# Nanobody variants against a DNA polymerase beta-like region

The target is the beta-like region of a bacterial DNA polymerase.

Target sequence: MAEIAASIRNSVDLFLAAVKTSYPLTAAYLYGSYAKGTATPWSDIDLALILRTFLHDPYEDQVSLMRLAARIDDRIEPLPFTEDTFTPNNPLVYEIQRYGIPWHDESLASDKPRKISHV

Starting nanobody, numbered sequentially along the chain: QVKLQESGGGLVQPGESLTLSCAVSVRLFKGPPMGWYRQAPGKQREMVASILLFGDASYLDSVKGRFTVSRDNTKNTVKLQMNSLKPEDTAIYYCNAVRVKAGDEYNYWGQGTQVTVSS

Computed backbone of the complex, before any changes:
């Protein structure tokens, strides 16, 4: 797995947290040059976003995600899918599933641990 | 830069069909969200159909079932099949693509192609 710079990880984490406030995000993958370890300072941060559904029109939702990305880190290039379209018969999806880096943070976990405990 | 070239407009009788085509000269590794808009004289421009890279499409209610949008990602082209044309479909049809980069939002439009359905 390619080593991801802390500044890139921070930008991706901030973006995904913002996406989750408005979109039913179920998974995300880093792909492209940052996933391959071939990125330069001019490289896009390519993110596949797996949504349970689009909230509005798919076109409007993609544009809204692009606007959000540009406010946080303008290198972020979001590409939204639904689970129905994130299938390996698509050549790009095949590459993302095979060579992409699944992005794991606490905000994407489906069963977050309960915080209540006695001390 | 992104350039859009529409083709396929013309004069037809009610009930006939036309196929509009839009070629995008810029290759984007993720493919932009794309759409077809139309504008009749004295009316606001309205989205007729949209399509994402992997076939997620939406339609204006009044054209649903009559119009079909499709996308060929290897040629960066989008087509609009217009069946059962009505006089109210008369308008200039525009291909659209959106790019958001470096804090700027770019809406790319072609010159438009006239569709006239005789009354």

Every gain, loss or lack of change described here, like every structure, is computed rather than measured.

## CDR1 and CDR2 at the target surface

What does G35Y, in the nanobody's CDR1, do to the starting design?

Result: It is predicted to be very harmful. G35 only grazes the target's Y59, and with tyrosine in its place the complex cannot be modelled reliably. Glycine has no side chain, so a large ring may simply not fit here. The starting design remains the current lead.

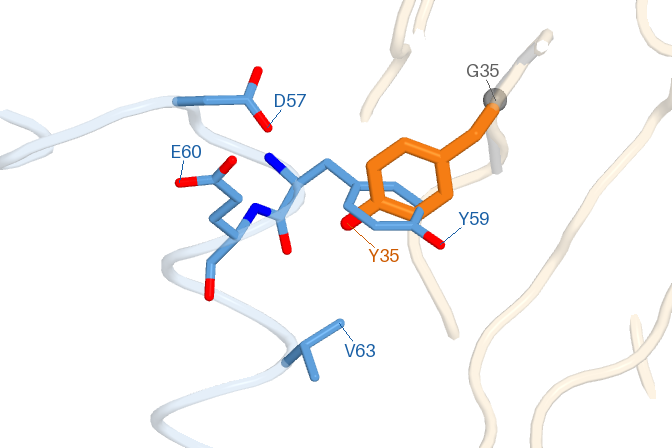
G35Y laid onto the earlier design's pose near target D57, Y59, E60 and V63, with the old side chain gray, the new one orange and target residues blue. Throughout, dashed lines are the polar contacts of just the one model drawn; the text follows the consensus of the predictions, so the two can differ.

How does F54D, in CDR2, compare with the current lead?

Result: The variant is predicted to bind better and becomes the current lead. The nanobody's F54 rests against target L79, F81, N90 and L92. Aspartate keeps the F81 contact and makes a backbone hydrogen bond to N90. Nearby, nanobody L53 reaches target L92, and L52 trades the target's own F54 for P80. The gain may come from this resettling of the loop more than from the charge.

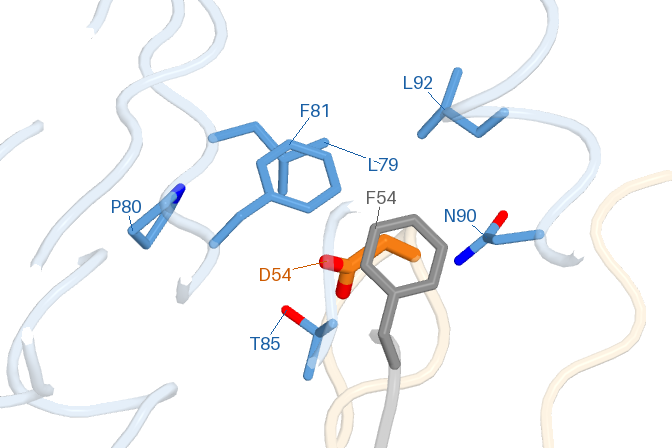
F54D with target L79, P80, F81, T85, N90 and L92.

What happens with D56I, two residues along CDR2?

Result: This mutation is predicted to be beneficial, and it joins F54D in the current lead. In the previous lead, D56 lies against only P58 of the target. Isoleucine also reaches target F54 and T85, while the nanobody's D54 picks up L79. A branched hydrocarbon probably suits this largely nonpolar patch better than a carboxylate, which is costly to take out of water.

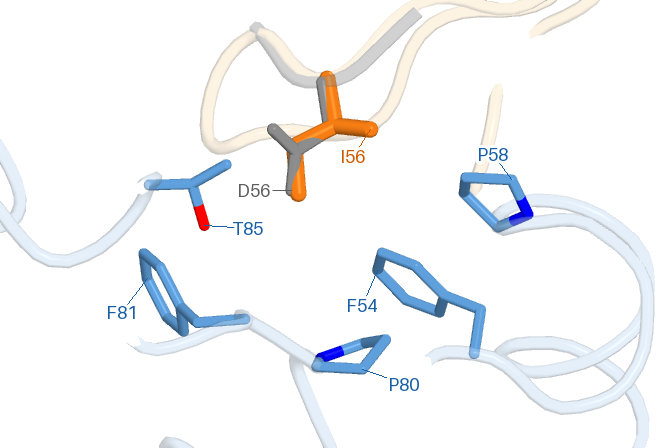
D56I with target F54, P58, P80, F81 and T85.

## The helical face and the strand around F81

What is the effect of V100D in CDR3?

Result: The variant is predicted to bind far worse. V100 sits against M66 and R67 on a target helix, and aspartate leaves no dependable model of the complex. An acid might seem a natural partner for arginine, but valine probably serves as a nonpolar surface for the methionine and the arginine's carbon chain.

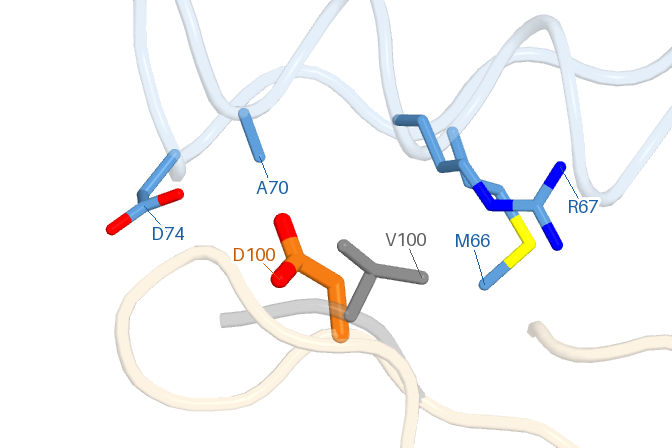
V100D laid onto the earlier design's pose near target M66, R67, A70 and D74.

How does D54Y, an aromatic residue at this CDR2 position, fare?

Result: It is predicted to be neutral, so D54 stays. Tyrosine retains the contacts with target L79 and F81 and the backbone hydrogen bond to N90. It adds contacts with P80 and T85 and a hydrogen bond to the P80 backbone, although nanobody L52 loses target Q62. Such different side chains doing equally well suggests that the shared bond to N90, absent with phenylalanine, matters more than size.

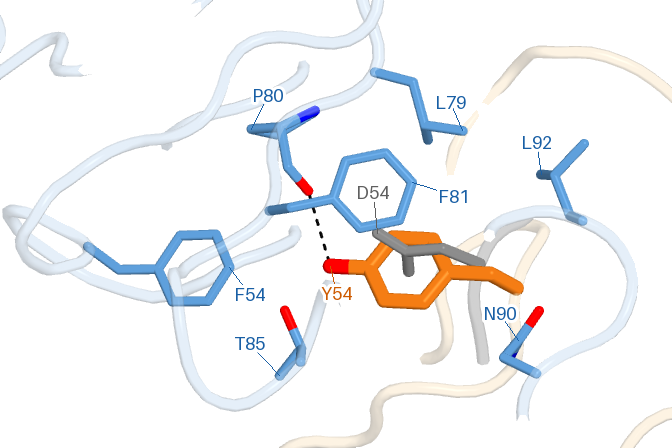
D54Y with target F54, L79, P80, F81, T85, N90 and L92.

What about V100G, which removes the side chain at this CDR3 position?

Result: The mutation is predicted to be strongly deleterious, and no convincing bound structure emerges. Glycine offers nothing to replace valine's contact with target M66 and R67, and it may also loosen the loop. Unwanted charge therefore cannot be the only way to upset this position.

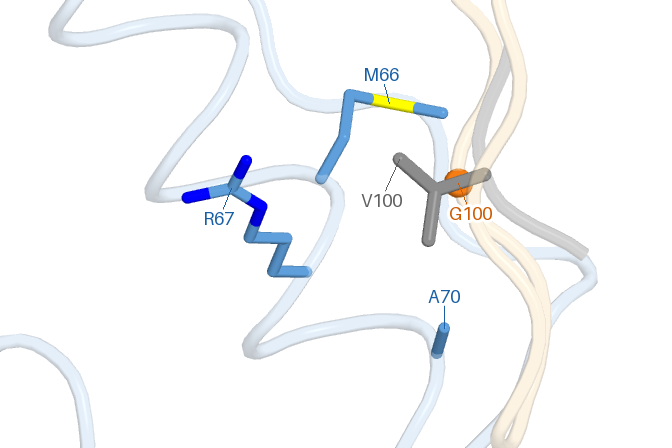
V100G with target M66, R67 and A70.

## CDR2 and the patch around P58 and Y59

What does L52S do in CDR2?

Result: It is predicted to be very harmful. L52 bridges P58 and Q62 on a target helix and P80 on a strand. With serine, the nanobody's placement becomes uncertain. A short, polar side chain probably cannot fill the space between the two prolines.

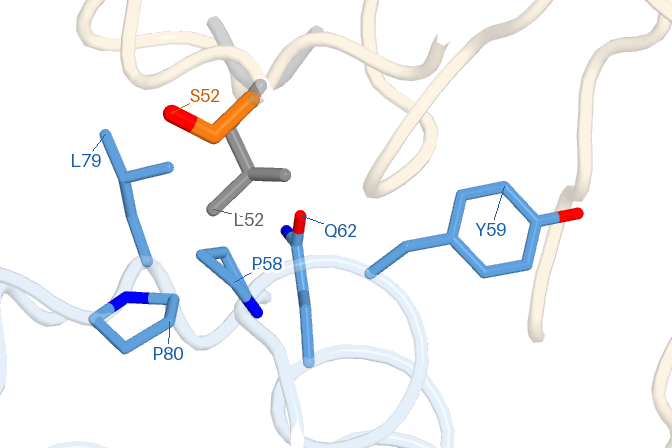
L52S laid onto the earlier design's pose near target P58, Y59, Q62, L79 and P80.

How does the nanobody respond to S50R, also in CDR2?

Result: This variant is predicted to bind much worse. The small S50 lies against the target's Y59, and the arginine variant yields no reliable complex. Target D57 and E60 are nearby and could in principle attract a positive charge, but there is probably too little room for so long a side chain.

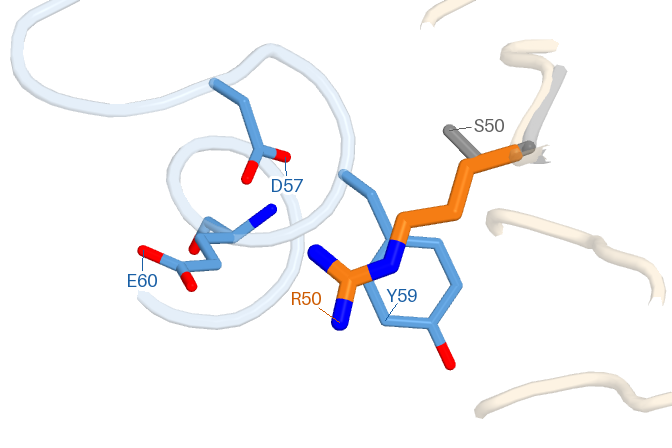
S50R laid onto the earlier design's pose near target D57, Y59 and E60.

What follows from L52N, which puts an amide at CDR2 position 52?

Result: Asparagine is predicted to be highly deleterious, with no trustworthy bound arrangement. It is closer to leucine in size than serine is, yet it fares poorly too. Together the two variants suggest that the site formed by target P58, Q62 and P80 needs nonpolar character as well as bulk.

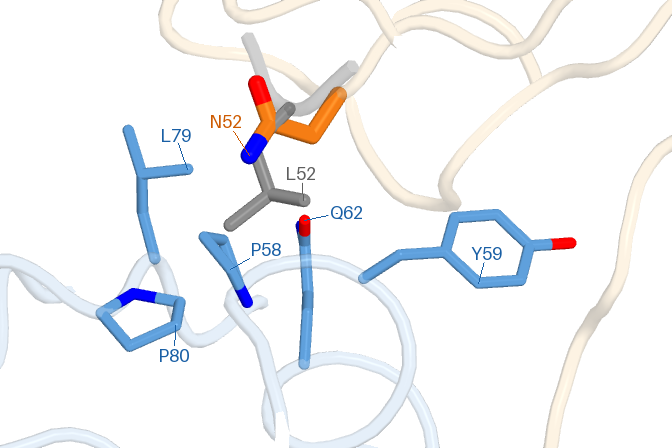
L52N with target P58, Y59, Q62, L79 and P80.

How does I56G, in CDR2, compare?

Result: The variant is predicted to bind far worse than the current lead. Glycine removes the side chain that covers target F54, P58 and T85, and the complex is no longer modelled with confidence. This suggests that the earlier gain from D56I reflects isoleucine's own packing, beyond just the removal of an acid.

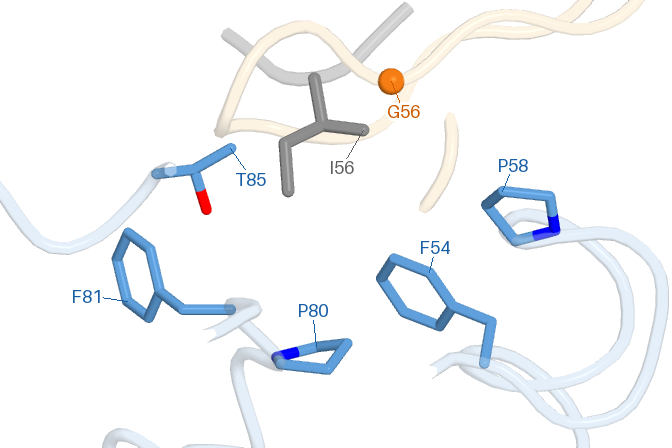
I56G with target F54, P58, P80, F81 and T85.

## CDR3 and CDR1 along the helix and the D74 loop

What does the charge reversal K101E do in CDR3?

Result: It is predicted to be harmful. In the current lead, K101 leans on target D74 and hydrogen-bonds to its backbone. Glutamate only brushes D74, and nanobody L52 also loses target Q62. With the acidic D74 and E77 close by, repulsion is a likely contributor.

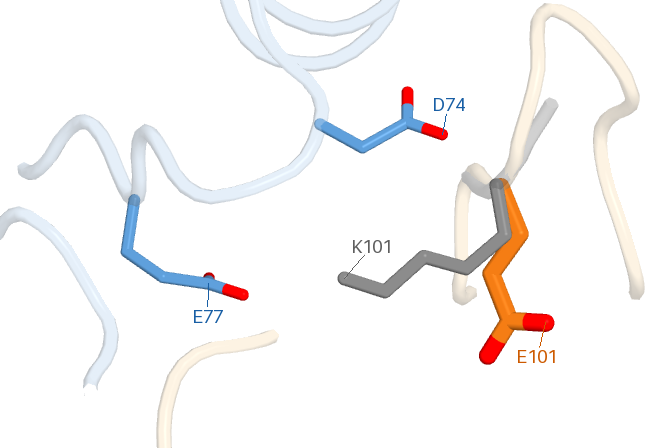
K101E with target D74 and E77.

What is the outcome of V100Q, a longer, uncharged residue in CDR3?

Result: Glutamine is predicted to be very harmful. It still meets target M66 and R67 and extends to A70, but the surrounding contacts shift. Nanobody P32 gains M66, L52 gains L79, and R99 forms a salt bridge with E77. Meanwhile nanobody P33 loses M66, L52 loses Q62, and V98 loses Y59. The new contacts apparently do not make up for a disturbed fit along the target helix.

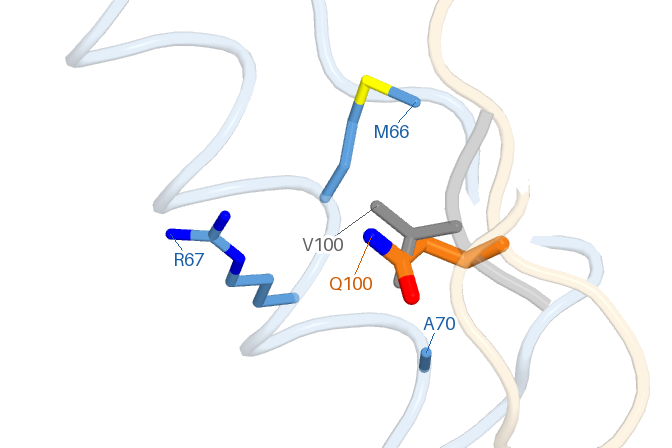
V100Q with target M66, R67 and A70.

How does P32V, in CDR1, affect the design?

Result: The variant is predicted to bind much worse. Proline and valine both make only glancing contact with target Q62 and M66, so the contacts do not explain the drop. Proline's rigid backbone may help position the neighboring nanobody P33, which rests on target Y59, Q62 and M66.

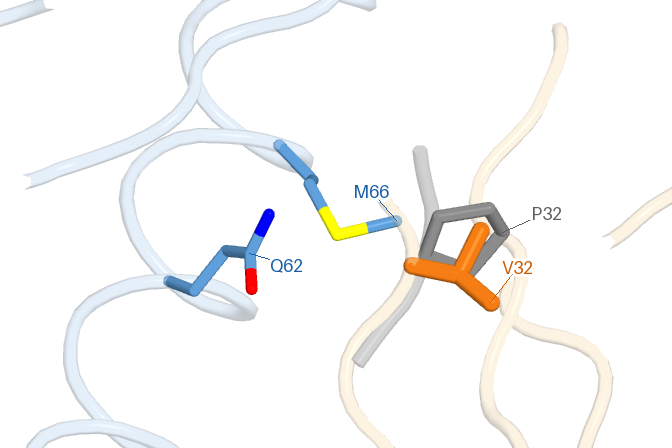
P32V with target Q62 and M66.

What happens with V98L in CDR3?

Result: The mutation is predicted to be harmless but brings no gain, so V98 stays. Valine touches both Y59 and V63 of the target. Leucine keeps only V63, and the hydrogen bond from nanobody N96 to Y59 disappears. The position seems to tolerate a slightly larger nonpolar residue despite these losses.

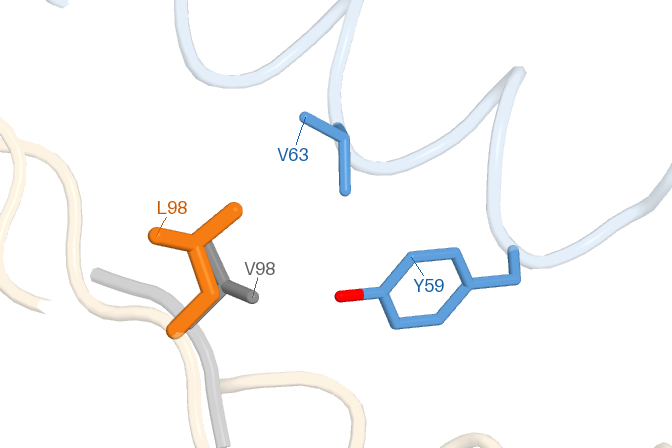
V98L with target Y59 and V63.

## The L79 and L92 patch, Y59 and the helical face

What does L53Y do in CDR2?

Result: This variant is predicted to bind better, and it becomes the current lead, carrying L53Y/F54D/D56I. Tyrosine meets the same target residues as leucine, L79 and L92, so no new partner accounts for the gain. Its broad ring may cover these two leucines more fully.

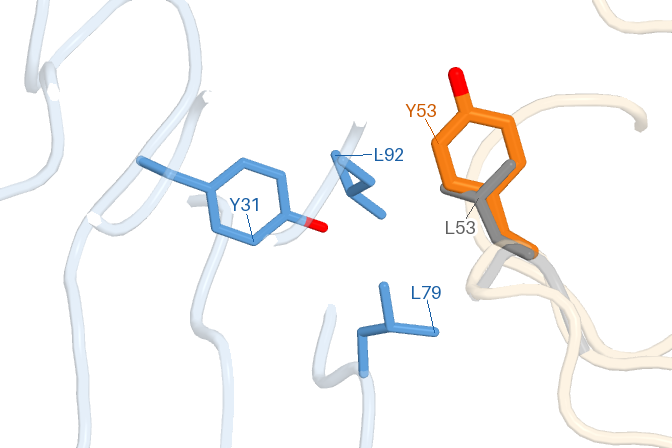
L53Y with target Y31, L79 and L92.

How does N107H, in CDR3, compare with the current lead?

Result: It is predicted to be neutral and is not carried forward. Asparagine and histidine each just skim the target's Y59. The position probably lies too far toward the rim for this exchange of polar residues to matter.

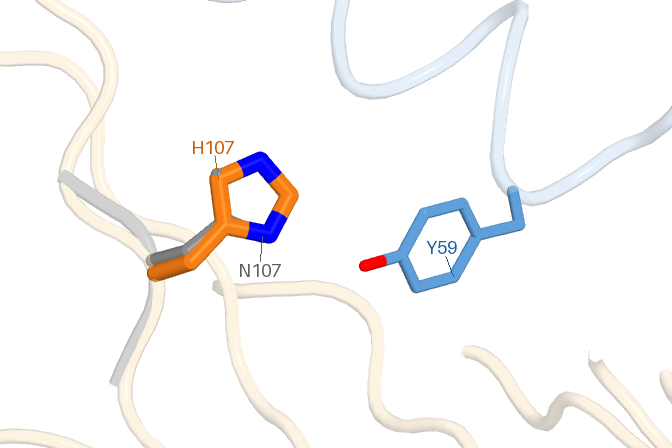
N107H with target Y59.

What about S50K, which places a lysine in CDR2?

Result: Lysine is predicted to be strongly deleterious. As with arginine, replacing the serine beside target Y59 leaves no credible model of the complex. Both replacements are long and positively charged, so size and charge cannot be separated, though crowding is a plausible cause.

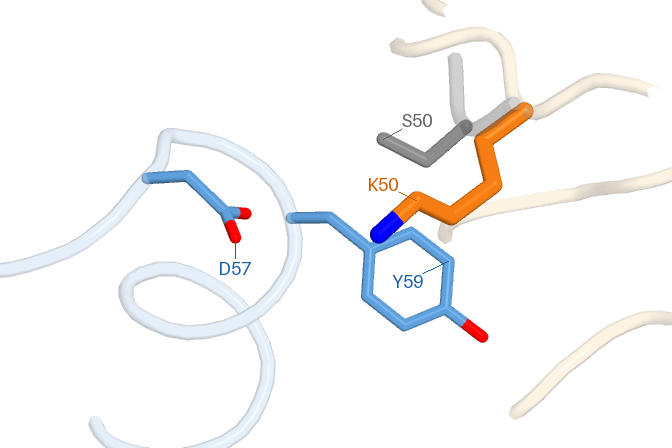
S50K with target D57 and Y59.

What is the effect of M34W in CDR1?

Result: The variant is predicted to bind worse. Either residue has only marginal contact with target Y59, so the interface offers no clear explanation. This position usually points into a nanobody's core, where tryptophan could distort the support for CDR1.

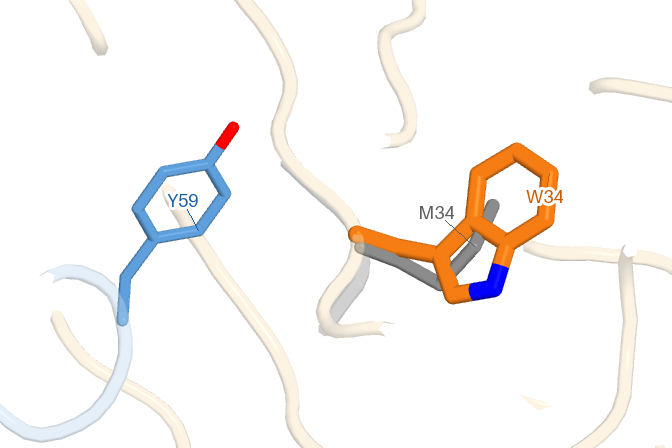
M34W with target Y59.

How does V100Y, an aromatic residue in CDR3, fare?

Result: It is predicted to be harmful, though less so than aspartate, glycine or glutamine were in the earlier lead. Tyrosine keeps target M66 and R67, adds V63 and A70, and hydrogen-bonds to R67. However, nanobody V98 loses both Y59 and V63. The ring may supply useful nonpolar surface while displacing its neighbor, and valine is retained.

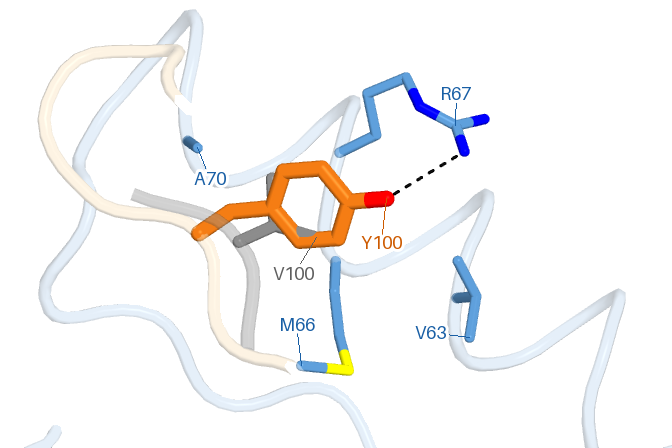
V100Y with target V63, M66, R67 and A70.

## What the target favors

The best design overall is L53Y/F54D/D56I, which has a confidently modelled interface and is predicted to bind far better than the starting nanobody.

Its sequence: QVKLQESGGGLVQPGESLTLSCAVSVRLFKGPPMGWYRQAPGKQREMVASILYDGIASYLDSVKGRFTVSRDNTKNTVKLQMNSLKPEDTAIYYCNAVRVKAGDEYNYWGQGTQVTVSS

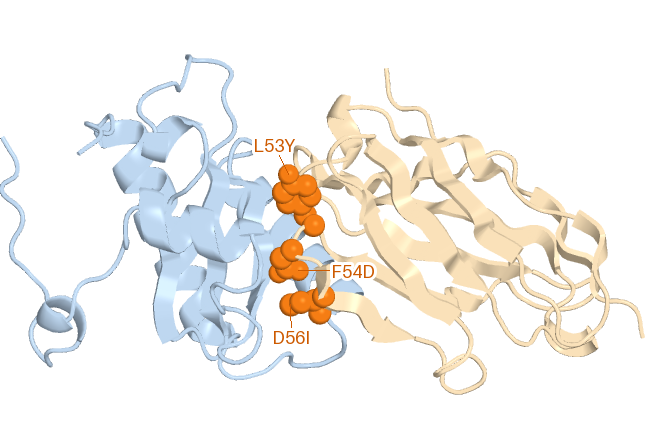
The whole final complex, with the target pale blue, the nanobody pale orange and the side chains that differ from the start as orange spheres.

The predictions favor a well-filled, largely nonpolar CDR2 surface. That means leucine at nanobody position 52 against target P58, Q62 and P80, tyrosine at 53 over L79 and L92, and isoleucine at 56 against target F54, P58 and T85. Position 54 accepts aspartate or tyrosine, both modelled with a backbone hydrogen bond to target N90.

Along the target helix, the models favor compact side chains. Nanobody P33, M47, S50 and V98 surround target Y59, with leucine also tolerated at 98, and V100 fits against target M66 and R67. Lysine is preferred to glutamate at 101, near target D74. Salt bridges from nanobody K30 to target D46 and from nanobody E105 to target R67 complete the modelled interface, although no variant tests them.

The predictions argue against bulky residues at nanobody positions 34 and 35, long basic ones at 50, small polar ones at 52, glycine at 56, and exchanging P32 for valine. At position 100, every alternative tried is disfavored, even those that touch more of the target.